The chemical problem at this site on dihydrofolate reductase from Henosepilachna vigintioctopunctata was a mixed surface, where charged groups that favor water lay among aromatic rings that favor burial. All structures and binding effects described here were computed, not measured.

Target sequence: MVLQYNLITTITENLGIGKDNELPFDLPTIVEYCETFCAQTKDKTKKNLMIFGRKTWDSLKDDEKPLFGLINFVLTSRDDLDVSKYPDVYVFHSWKDMNDKLINPEFKKKYETIWIGGGTELYDYAQKSEHFFRAYIMRLKKFYESDVFFPKLVDNVRRIDDERLPKGIQFHDGVEWEFEAWENTNLPKN

Starting binder, a 65-residue minibinder and the first baseline: MYTLKEFRRMFLELLKEADKVLDSKQMRAILKVLAASREAAKDNDDGFSEEDAKFFLDQLKEILK

This is the structural model for those sequences.
């Protein structure tokens, strides 16, 4: 099985993804849309999977844990995170251990899409990985004060059309935004 | 009375049970209904009557057909 990492992010005009351990914006319709997009599967017996860091997990309020409708993979170097009370939440201390779970024959039957949900370090690692497949970016056309940023896409990507994305400029929550899909140009193709 | 969070959970359960992946037109329609539901909730302290929740969920069900 070939693993395919798909980055998913909402970025501000200034590439912000965080401020004071929260999102730098309060755009609930746009956030709900992202959740809807990430939750879609072709096989309704499966879920999509979201990989994100400990800081992102800690930024979720108690009623936001776990990310609903998704298998949650939390990547952290810390060994004090207990997720046993949450269904479909797993903790890993390395990309290798996490990938070993993803390719396990019984586990791979449970998911379709692997989403990388941040933060900055996970985005950066994933897009430089041999497993990098695509980046899905909800780009806001507004500045927001931020202290955590998306690491910029690697140069080996090209814009693609994806039939699931709304076309062109959207306007919700008082903000213009666009949903972009980018694909790794180093993938094997014939 | 339902909160916006309870409404979101109900929609995501409908989405999980849907027998298809939505195209861009359907995703735009979903976004429109979600935006309308949030506007409707503003007058009720970010909440809905059961009738309002059913109204919006029925629209979402139609899109998911």
């Amino acid at each position: 099985m070939v693993l395919q990492y798909n980055l998913i992010t909402t970025i501000t005009e200034n590439l912000g993804i965080g401020k004071d351990n929260e999102l730098p914006f309060d755009l609930p319709t746009i956030v709900e849309y992202c959740e809807t997009f990430c939750a879609q599967t072709k096989d309704k017996t499966k879920k999509n999977l979201m990989i994100f860091g400990r800081k992102t997990w800690d930024s979720l309020k108690d009623d936001e844990k776990p990310l609903f409708g998704l298998i949650n993979f939390v990547l952290t170097s810390r060994d004090d995170l207990d997720v046993s009370k949450y269904p479909d939440v797993y903790v890993f201390h390395s990309w290798k251990d996490m990938n070993d779970k993803l390719i396990n024959p019984e586990f791979k039957k449970k998911y379709e899409t692997i989403w990388i949900g941040g933060g900055t370090e996970l985005y950066d690692y994933a897009q430089k990985s041999e497993h990098f497949f695509r980046a899905y970016i909800m780009r806001l056309k507004k500045f927001y004060e931020s202290d955590v940023f998306f690491p910029k896409l690697v140069d080996n990507v090209r814009r693609i059309d994806d039939e699931r994305l709304p076309k062109g400029i959207q306007f919700h929550d008082g903000v213009e935004w666009e949903f972009e899909a980018w694909e790794n140009t180093n993938l094997p193709k014939n | 009375m339902y909160t916006l969070k309870e409404f979101r959970r109900m929609f995501l359960e409908l989405l999980k049970e849907a027998d298809k992946v939505l195209d861009s037109k359907q995703m735009r329609a979903i976004l429109k209904v979600l935006a309308a539901s949030r506007e409707a909730a503003k007058d009720n302290d970010d909440g809905f009557s059961e009738e309002d929740a059913k109204f919006f969920l029925d629209q979402l069900k139609e899109i998911l057909k």

The first variant had phenylalanine in place of Val21, a binder loop residue resting against the target's Lys42 and Arg164. It was predicted to bind far more tightly and became the baseline. The ring kept those partners and added Gln40 and Thr41, probably covering surface that valine was too short to reach.

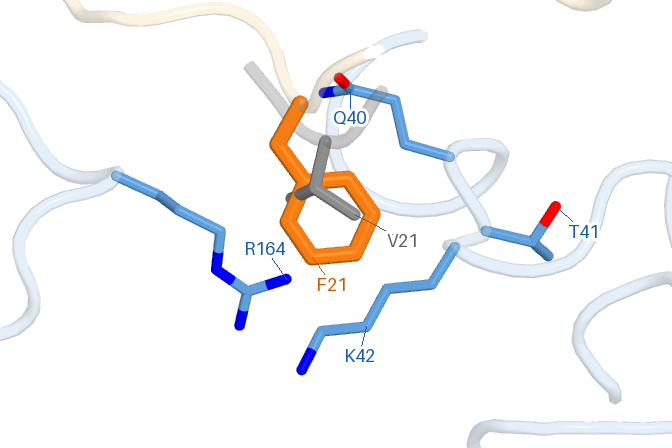
Phenylalanine in place of Val21 (old side chain gray, new orange), with target Gln40, Thr41, Lys42 and Arg164 in blue. Each close-up shows one of several predicted models, with close polar atoms joined by dashes; the discussion ignores those that don't recur across predictions.

Next came lysine in place of Leu31, which lay in the binder's second helix against target Thr29 and Tyr33. This sharply reduced predicted binding. No reliable complex emerged, perhaps because burying a charge there was costly.

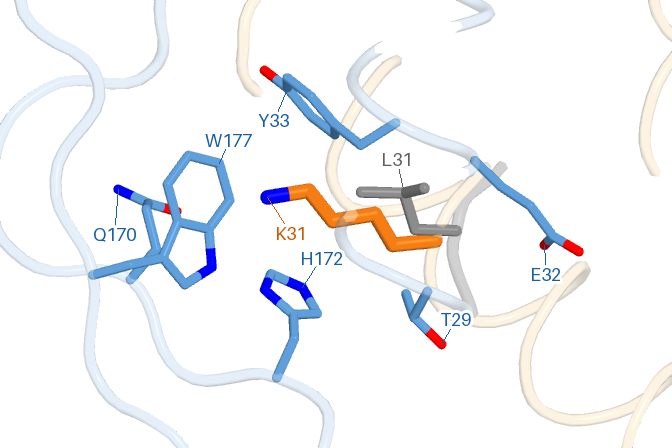
Lysine in place of Leu31, near target Thr29, Tyr33, His172 and Trp177.

One variant combined arginine in place of Lys5, glycine in place of Ser24 and leucine in place of Arg38. On the target, Lys5 had paired with Asp63, Ser24 had touched Pro166, and Arg38 had salt-bridged Glu32 and Asp173. Against the baseline, predicted binding was much weaker. The model found no dependable placement, and losing Arg38's charge was one possible cause.

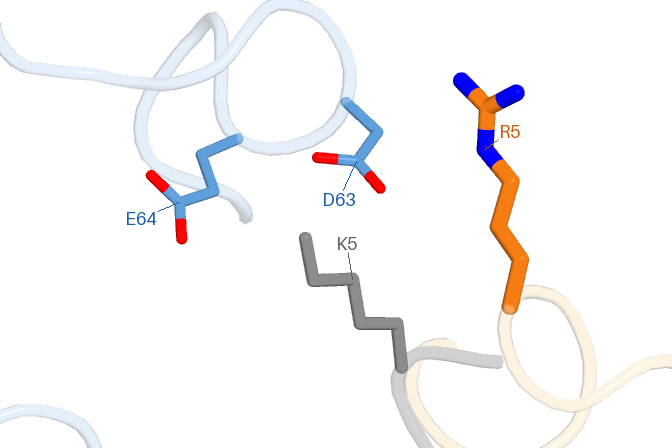
Arginine in place of Lys5, overlaid on the earlier pose, with target Asp63 and Glu64.

Tyrosine in place of Leu31 put a ring where leucine met target Thr29 and Tyr33. Judged against the baseline, the modelled hold was far looser. The binder's position was again uncertain, suggesting little room for a rigid, polar-tipped ring.

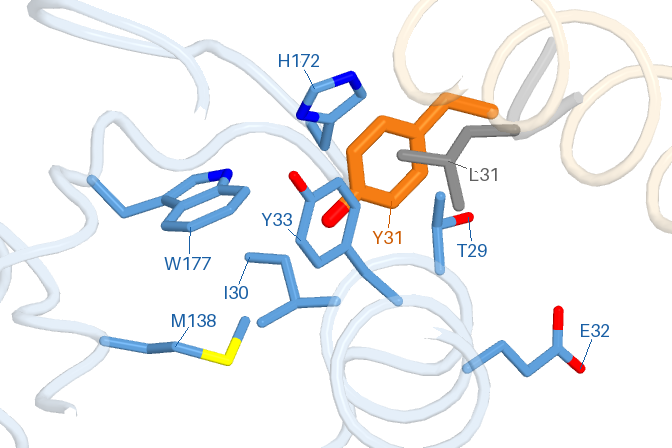
Tyrosine in place of Leu31, among target Thr29, Tyr33, Met138, His172 and Trp177.

Tyrosine in place of Leu4 came with arginine in place of Lys5 and leucine in place of Arg28. Leu4 had no lasting partner, Lys5 paired with target Asp63, and Arg28 grazed Pro166 and Gln170. Under these mutations the predicted interface became stronger, and all were carried forward. Tyr4 hydrogen-bonded to target Glu32, Arg5 bonded to Asp63's backbone while reaching Glu64 and Phe68, and Leu28 settled against Pro166. Any of these could have helped.

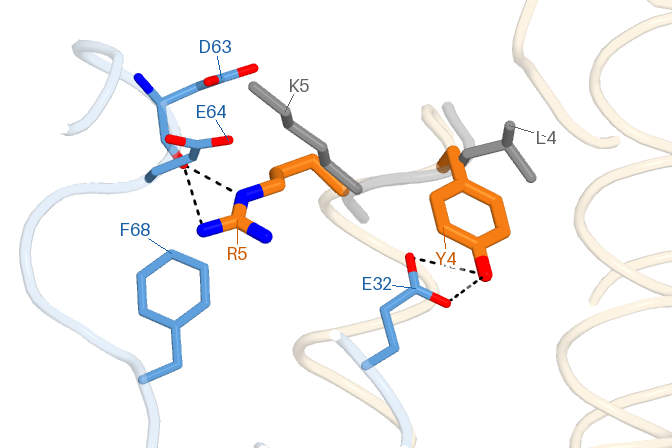
Arginine in place of Lys5 and tyrosine in place of Leu4, with target Glu32, Asp63, Glu64 and Phe68.

The second helix then received isoleucine in place of Leu31, phenylalanine in place of Leu34 and glutamine in place of Arg38. Leu31 had contacted target Thr29, Tyr33, His172 and Trp177, Leu34 had touched Glu32, and Arg38 had salt-bridged it. Predicted binding badly underperformed the baseline. Ile31 lost Trp177 and neutral Gln38 lost the salt bridge, both plausible costs.

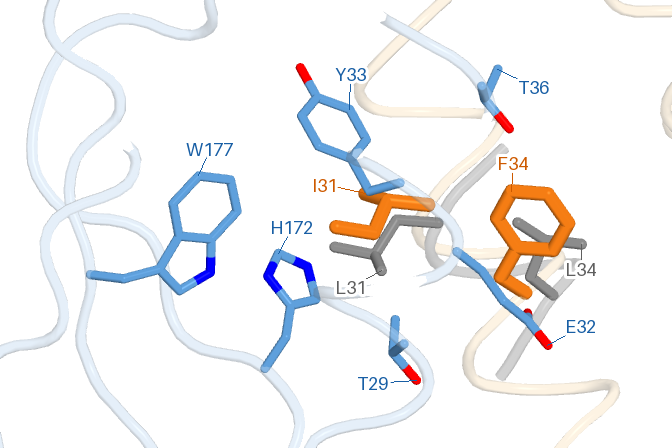
Isoleucine in place of Leu31 and phenylalanine in place of Leu34, near target Glu32, Tyr33 and Trp177.

Lysine in place of Arg38 preserved the charge of a residue that touched target Pro28 and paired with Glu32. This variant was predicted to bind more loosely. Both contacts survived, so they did not explain the loss; arginine's broader guanidinium may simply have fitted better.

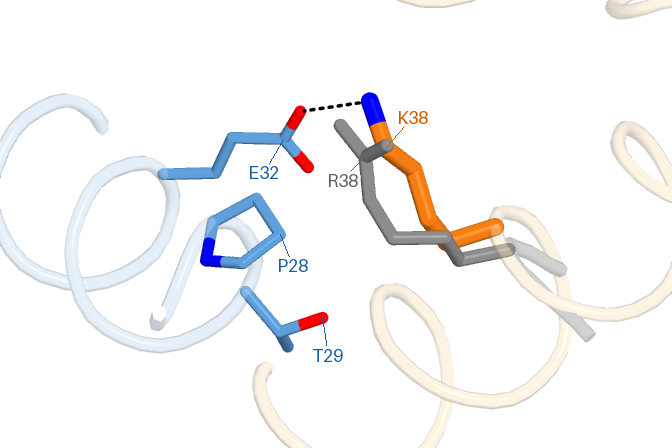
Lysine in place of Arg38, with target Pro28, Thr29 and Glu32.

Phenylalanine in place of Leu12, glutamate in place of Asp23 and asparagine in place of Leu34 followed. The originals had respectively touched target Phe68, brushed Glu163 and Arg164, and touched Glu32. Predicted binding stayed about as it was, as did the baseline. Phe12 added Glu35 and Ala39, but binder Ser24 lost its backbone bond to Glu163, so effects may have cancelled.

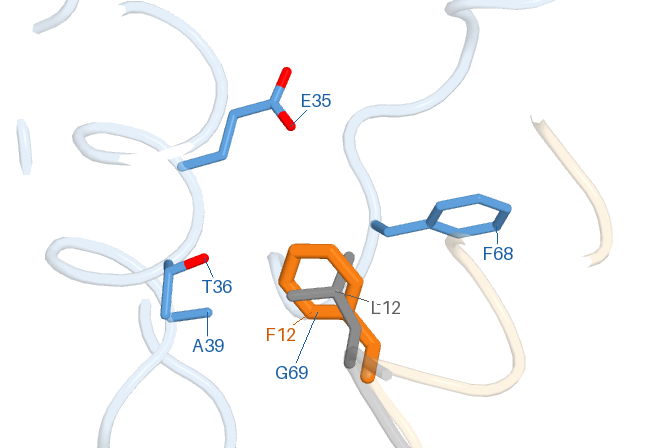
Phenylalanine in place of Leu12, near target Glu35, Ala39 and Phe68.

Another variant had tyrosine in place of Arg8, lysine in place of Arg9 and glycine in place of Ser24. Arg8 had bonded to target Glu32's backbone and salt-bridged Glu35, Arg9 had touched Phe68, and Ser24 had a backbone bond to Glu163, regained in the current baseline. Predicted binding was stronger, and this became the new baseline. Tyr8 retained the Glu32 bond and hydrogen-bonded to Glu35, while Lys9 and Gly24 kept Phe68 and Glu163. The contacts gave no clear reason for the gain. With Arg5 and Gly24 both accepted, Leu38 looked the likeliest cause of their earlier joint loss.

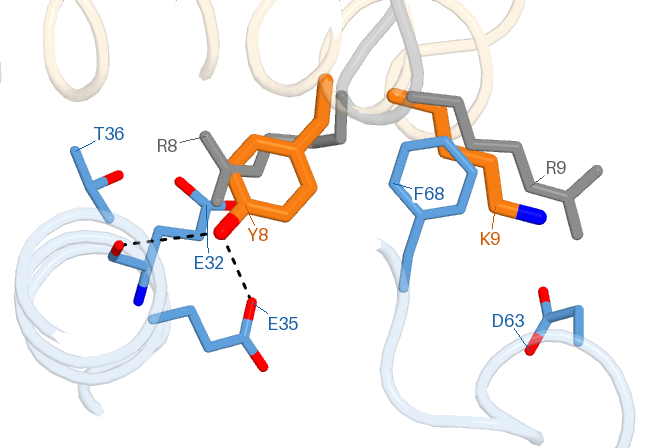
Tyrosine in place of Arg8 and lysine in place of Arg9, with target Glu32, Glu35 and Phe68.

Methionine in place of Lys16, aspartate in place of Glu17 and aspartate in place of Ala35 altered the fringe. Lys16 had skimmed target Lys44, Glu17 had no stable partner, and Ala35 had skimmed Thr29 and His172. The modelled hold was neither firmer nor looser, and the mutations were dropped. Met16 reached target Gly69 and Asp35 met His172, while hydrogen bonds elsewhere were reshuffled.

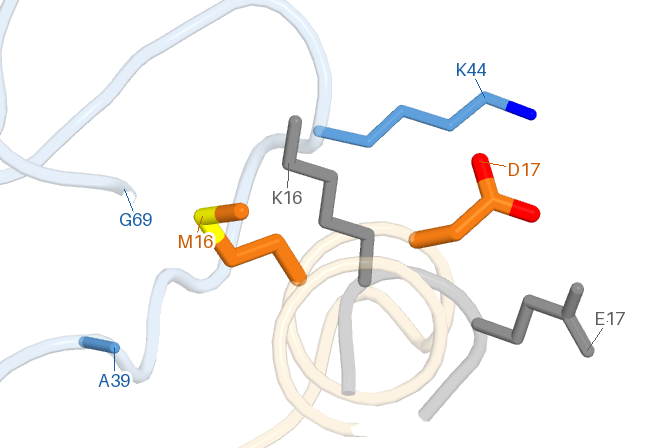
Methionine in place of Lys16 and aspartate in place of Glu17, near target Ala39, Lys44 and Gly69.

Methionine in place of Lys16, the light contact with target Lys44, was also tried alone. The predicted interface became neither stronger nor weaker, leaving the baseline unchanged. Met16 met target Ala39 and Gly69, but binder Ala18 lost its backbone bond to Lys44, possibly an even trade.

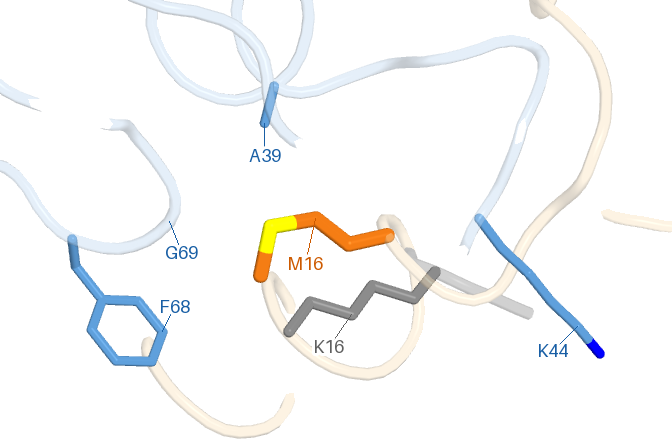
Methionine in place of Lys16, with target Ala39, Lys44, Phe68 and Gly69.

Lysine in place of Leu31 returned, with tyrosine in place of Leu34 and aspartate in place of Ala35. Leu31 had sat against target Tyr33 and Trp177, while the others lightly touched Thr29 and nearby residues. Predicted binding fell far short of the baseline. No trustworthy arrangement emerged, as with Lys31 alone, which probably sufficed to explain it.

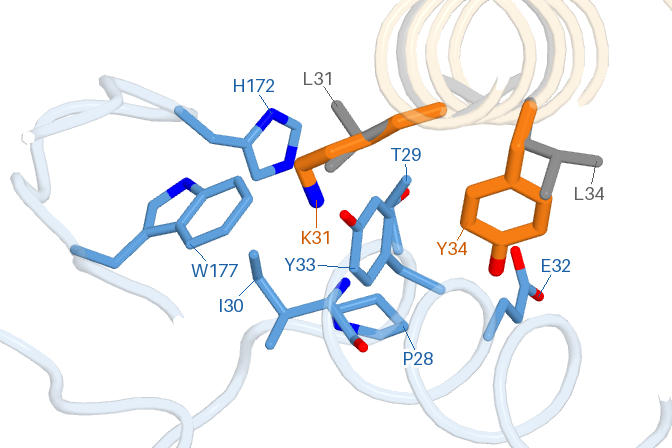
Lysine in place of Leu31 and tyrosine in place of Leu34, overlaid on the earlier pose, near target Glu32, Tyr33 and Trp177.

Arginine in place of Tyr4, tyrosine in place of Arg5 and lysine in place of Leu34 came together. Tyr4 had hydrogen-bonded to target Glu32, Arg5 had bonded to Asp63's backbone, and Leu34 had grazed Glu32. The variant was predicted to bind far more loosely. Arg4 and Lys34 both salt-bridged Glu32, but binder Tyr8 lost its bond to that residue's backbone. With Arg38 already there, positive charge may have been overcrowded.

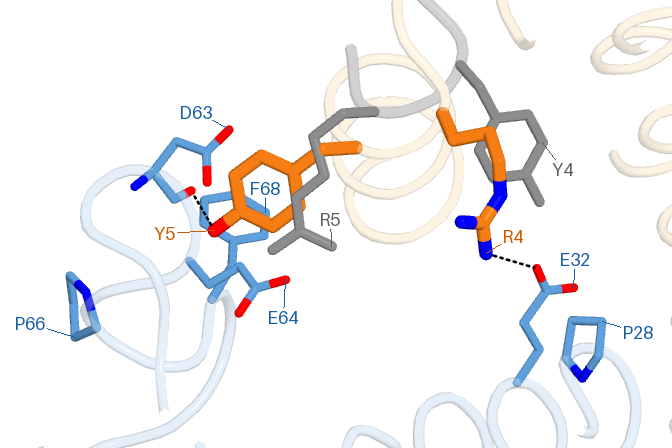
Tyrosine in place of Arg5 and arginine in place of Tyr4, near target Glu32, Asp63 and Glu64.

Glutamate in place of Lys16 accompanied proline in place of Leu22 and leucine in place of Ile30. Loop residue Leu22 had bonded through its backbone to target Gln40, while Lys16 and Ile30 brushed Lys44 and Thr36. These mutations greatly reduced predicted binding. Pro22 still touched Gln40 but lost the bond; lacking an amide hydrogen, proline was the natural suspect.

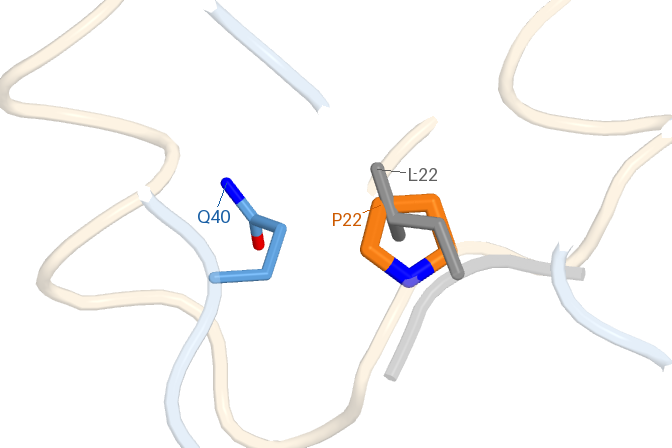
Proline in place of Leu22, with target Gln40.

The first helix took tyrosine in place of Lys9, leucine in place of Phe11 and methionine in place of Glu13. Lys9 and Glu13 had touched target Phe68, and Phe11 had covered Thr36. Beside the baseline, predicted binding was much weaker. Tyr9 and Met13 kept Phe68, but the smaller Leu11 lost Thr36, and Tyr9 took over Arg5's bond to Asp63. Either change could have mattered.

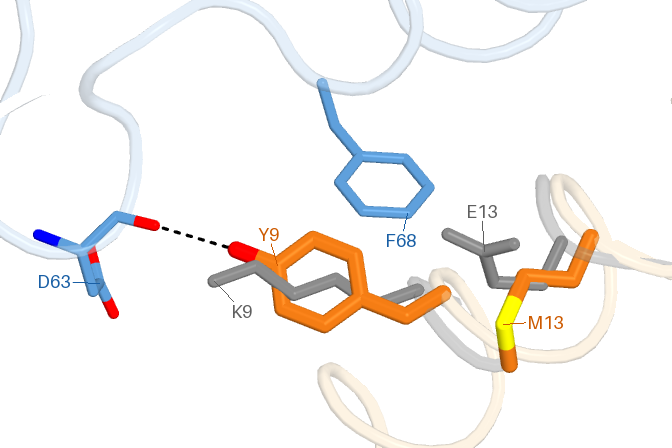
Tyrosine in place of Lys9 and methionine in place of Glu13, with target Asp63 and Phe68.

Methionine in place of Lys20 joined tyrosine in place of Phe21 and phenylalanine in place of Leu28. Lys20 had grazed target Gln40, Phe21 had spanned Gln40 to Lys42 plus Arg164, and Leu28 had contacted Pro166, Gln170 and Trp177. The modelled hold was far looser. Tyr21 kept its partners, whereas Phe28 exchanged Pro166 and Trp177 for His172. Bulk at 28 or the added hydroxyl at 21 may have been responsible.

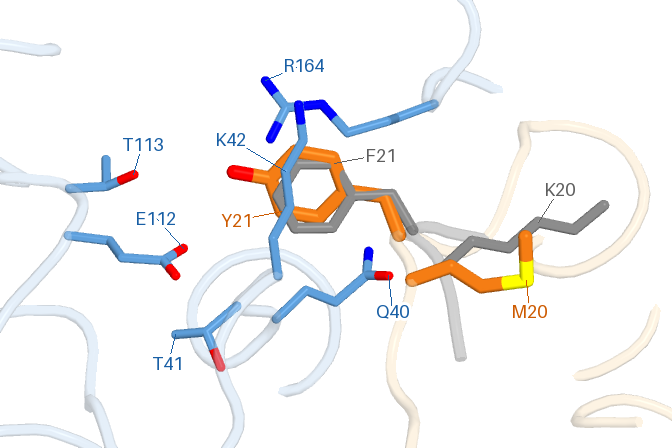
Tyrosine in place of Phe21 and methionine in place of Lys20, near target Gln40, Thr41, Lys42 and Arg164.

Phenylalanine in place of Tyr8 came with glutamine in place of Glu13 and methionine in place of Leu31. Tyr8 had hydrogen-bonded to target Glu32 and Glu35, Glu13 had touched Phe68, and Leu31 had adjoined Tyr33 and Trp177. The predicted interface was about as strong, and the baseline stayed. Phe8 touched both glutamates without hydrogen bonds, Gln13 disengaged, and Met31 met Thr29, Tyr33 and Thr36. Flexible, nonpolar methionine apparently fitted where lysine and tyrosine had not.

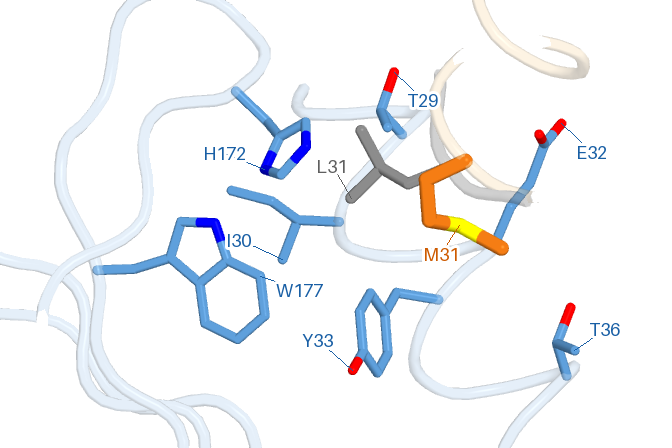
Methionine in place of Leu31, near target Thr29, Tyr33, Thr36 and Trp177.

Phenylalanine in place of Tyr8 was also combined with arginine in place of Leu12 and leucine in place of Met27. Tyr8 had bonded to target Glu32 and Glu35, Leu12 had touched Phe68, and Met27 had spanned Tyr33, Thr36 and Phe37. Predicted binding underperformed the baseline. Arg12 gained a salt bridge to Glu35, but Phe8 kept only Glu32 and Leu27 only Tyr33. Losing methionine's reach was a plausible, unisolated cause.

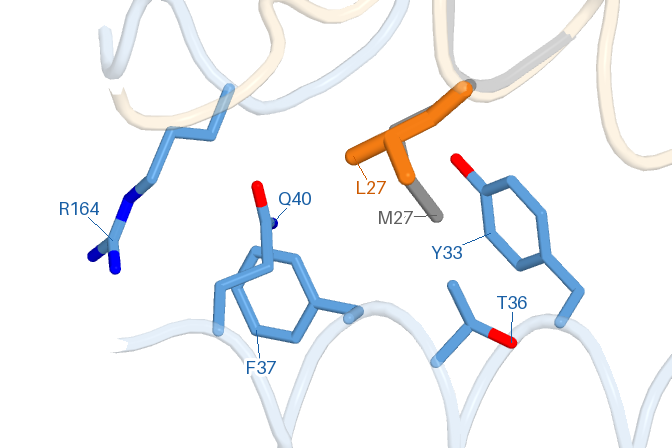
Leucine in place of Met27, near target Tyr33, Thr36 and Phe37.

The best design carried Tyr4, Arg5, Tyr8, Lys9, Phe21, Gly24 and Leu28. Its interface was modelled with confidence, and it was predicted to bind far more tightly than the starting binder.

Final sequence: MYTYREFYKMFLELLKEADKFLDGKQMLAILKVLAASREAAKDNDDGFSEEDAKFFLDQLKEILK

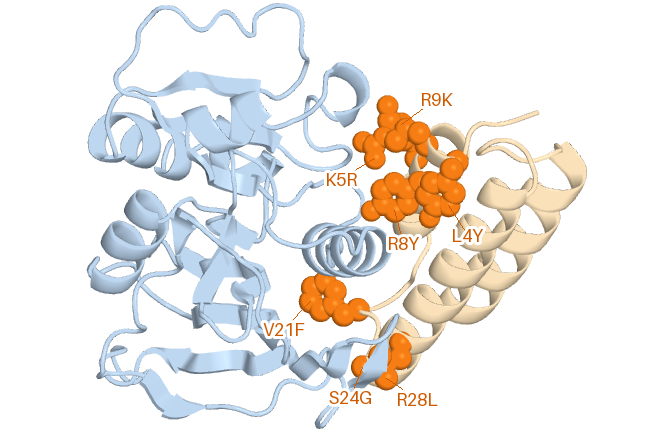
The final complex, with the target pale blue, the binder pale orange and side chains differing from the start as orange spheres.

The predictions favored phenylalanine at binder position 21, against the target's Gln40–Lys42 stretch and Arg164; this was the only gain traced to a single mutation. They also favored leucine, or possibly methionine, at 31 beside target Tyr33, and arginine at 38 to pair with Glu32. Evidence from combined mutations supported Met27 and Leu28 for nonpolar cover, Phe11 over target Thr36, Tyr4 and an aromatic ring at 8 by the target's glutamates, Arg5 near Asp63, and a backbone at 22 free to bond with Gln40. The predictions disfavored lysine or tyrosine at 31 and even lysine at 38 and, less certainly, proline at 22, a bulky ring at 28 and extra positive charge around target Glu32.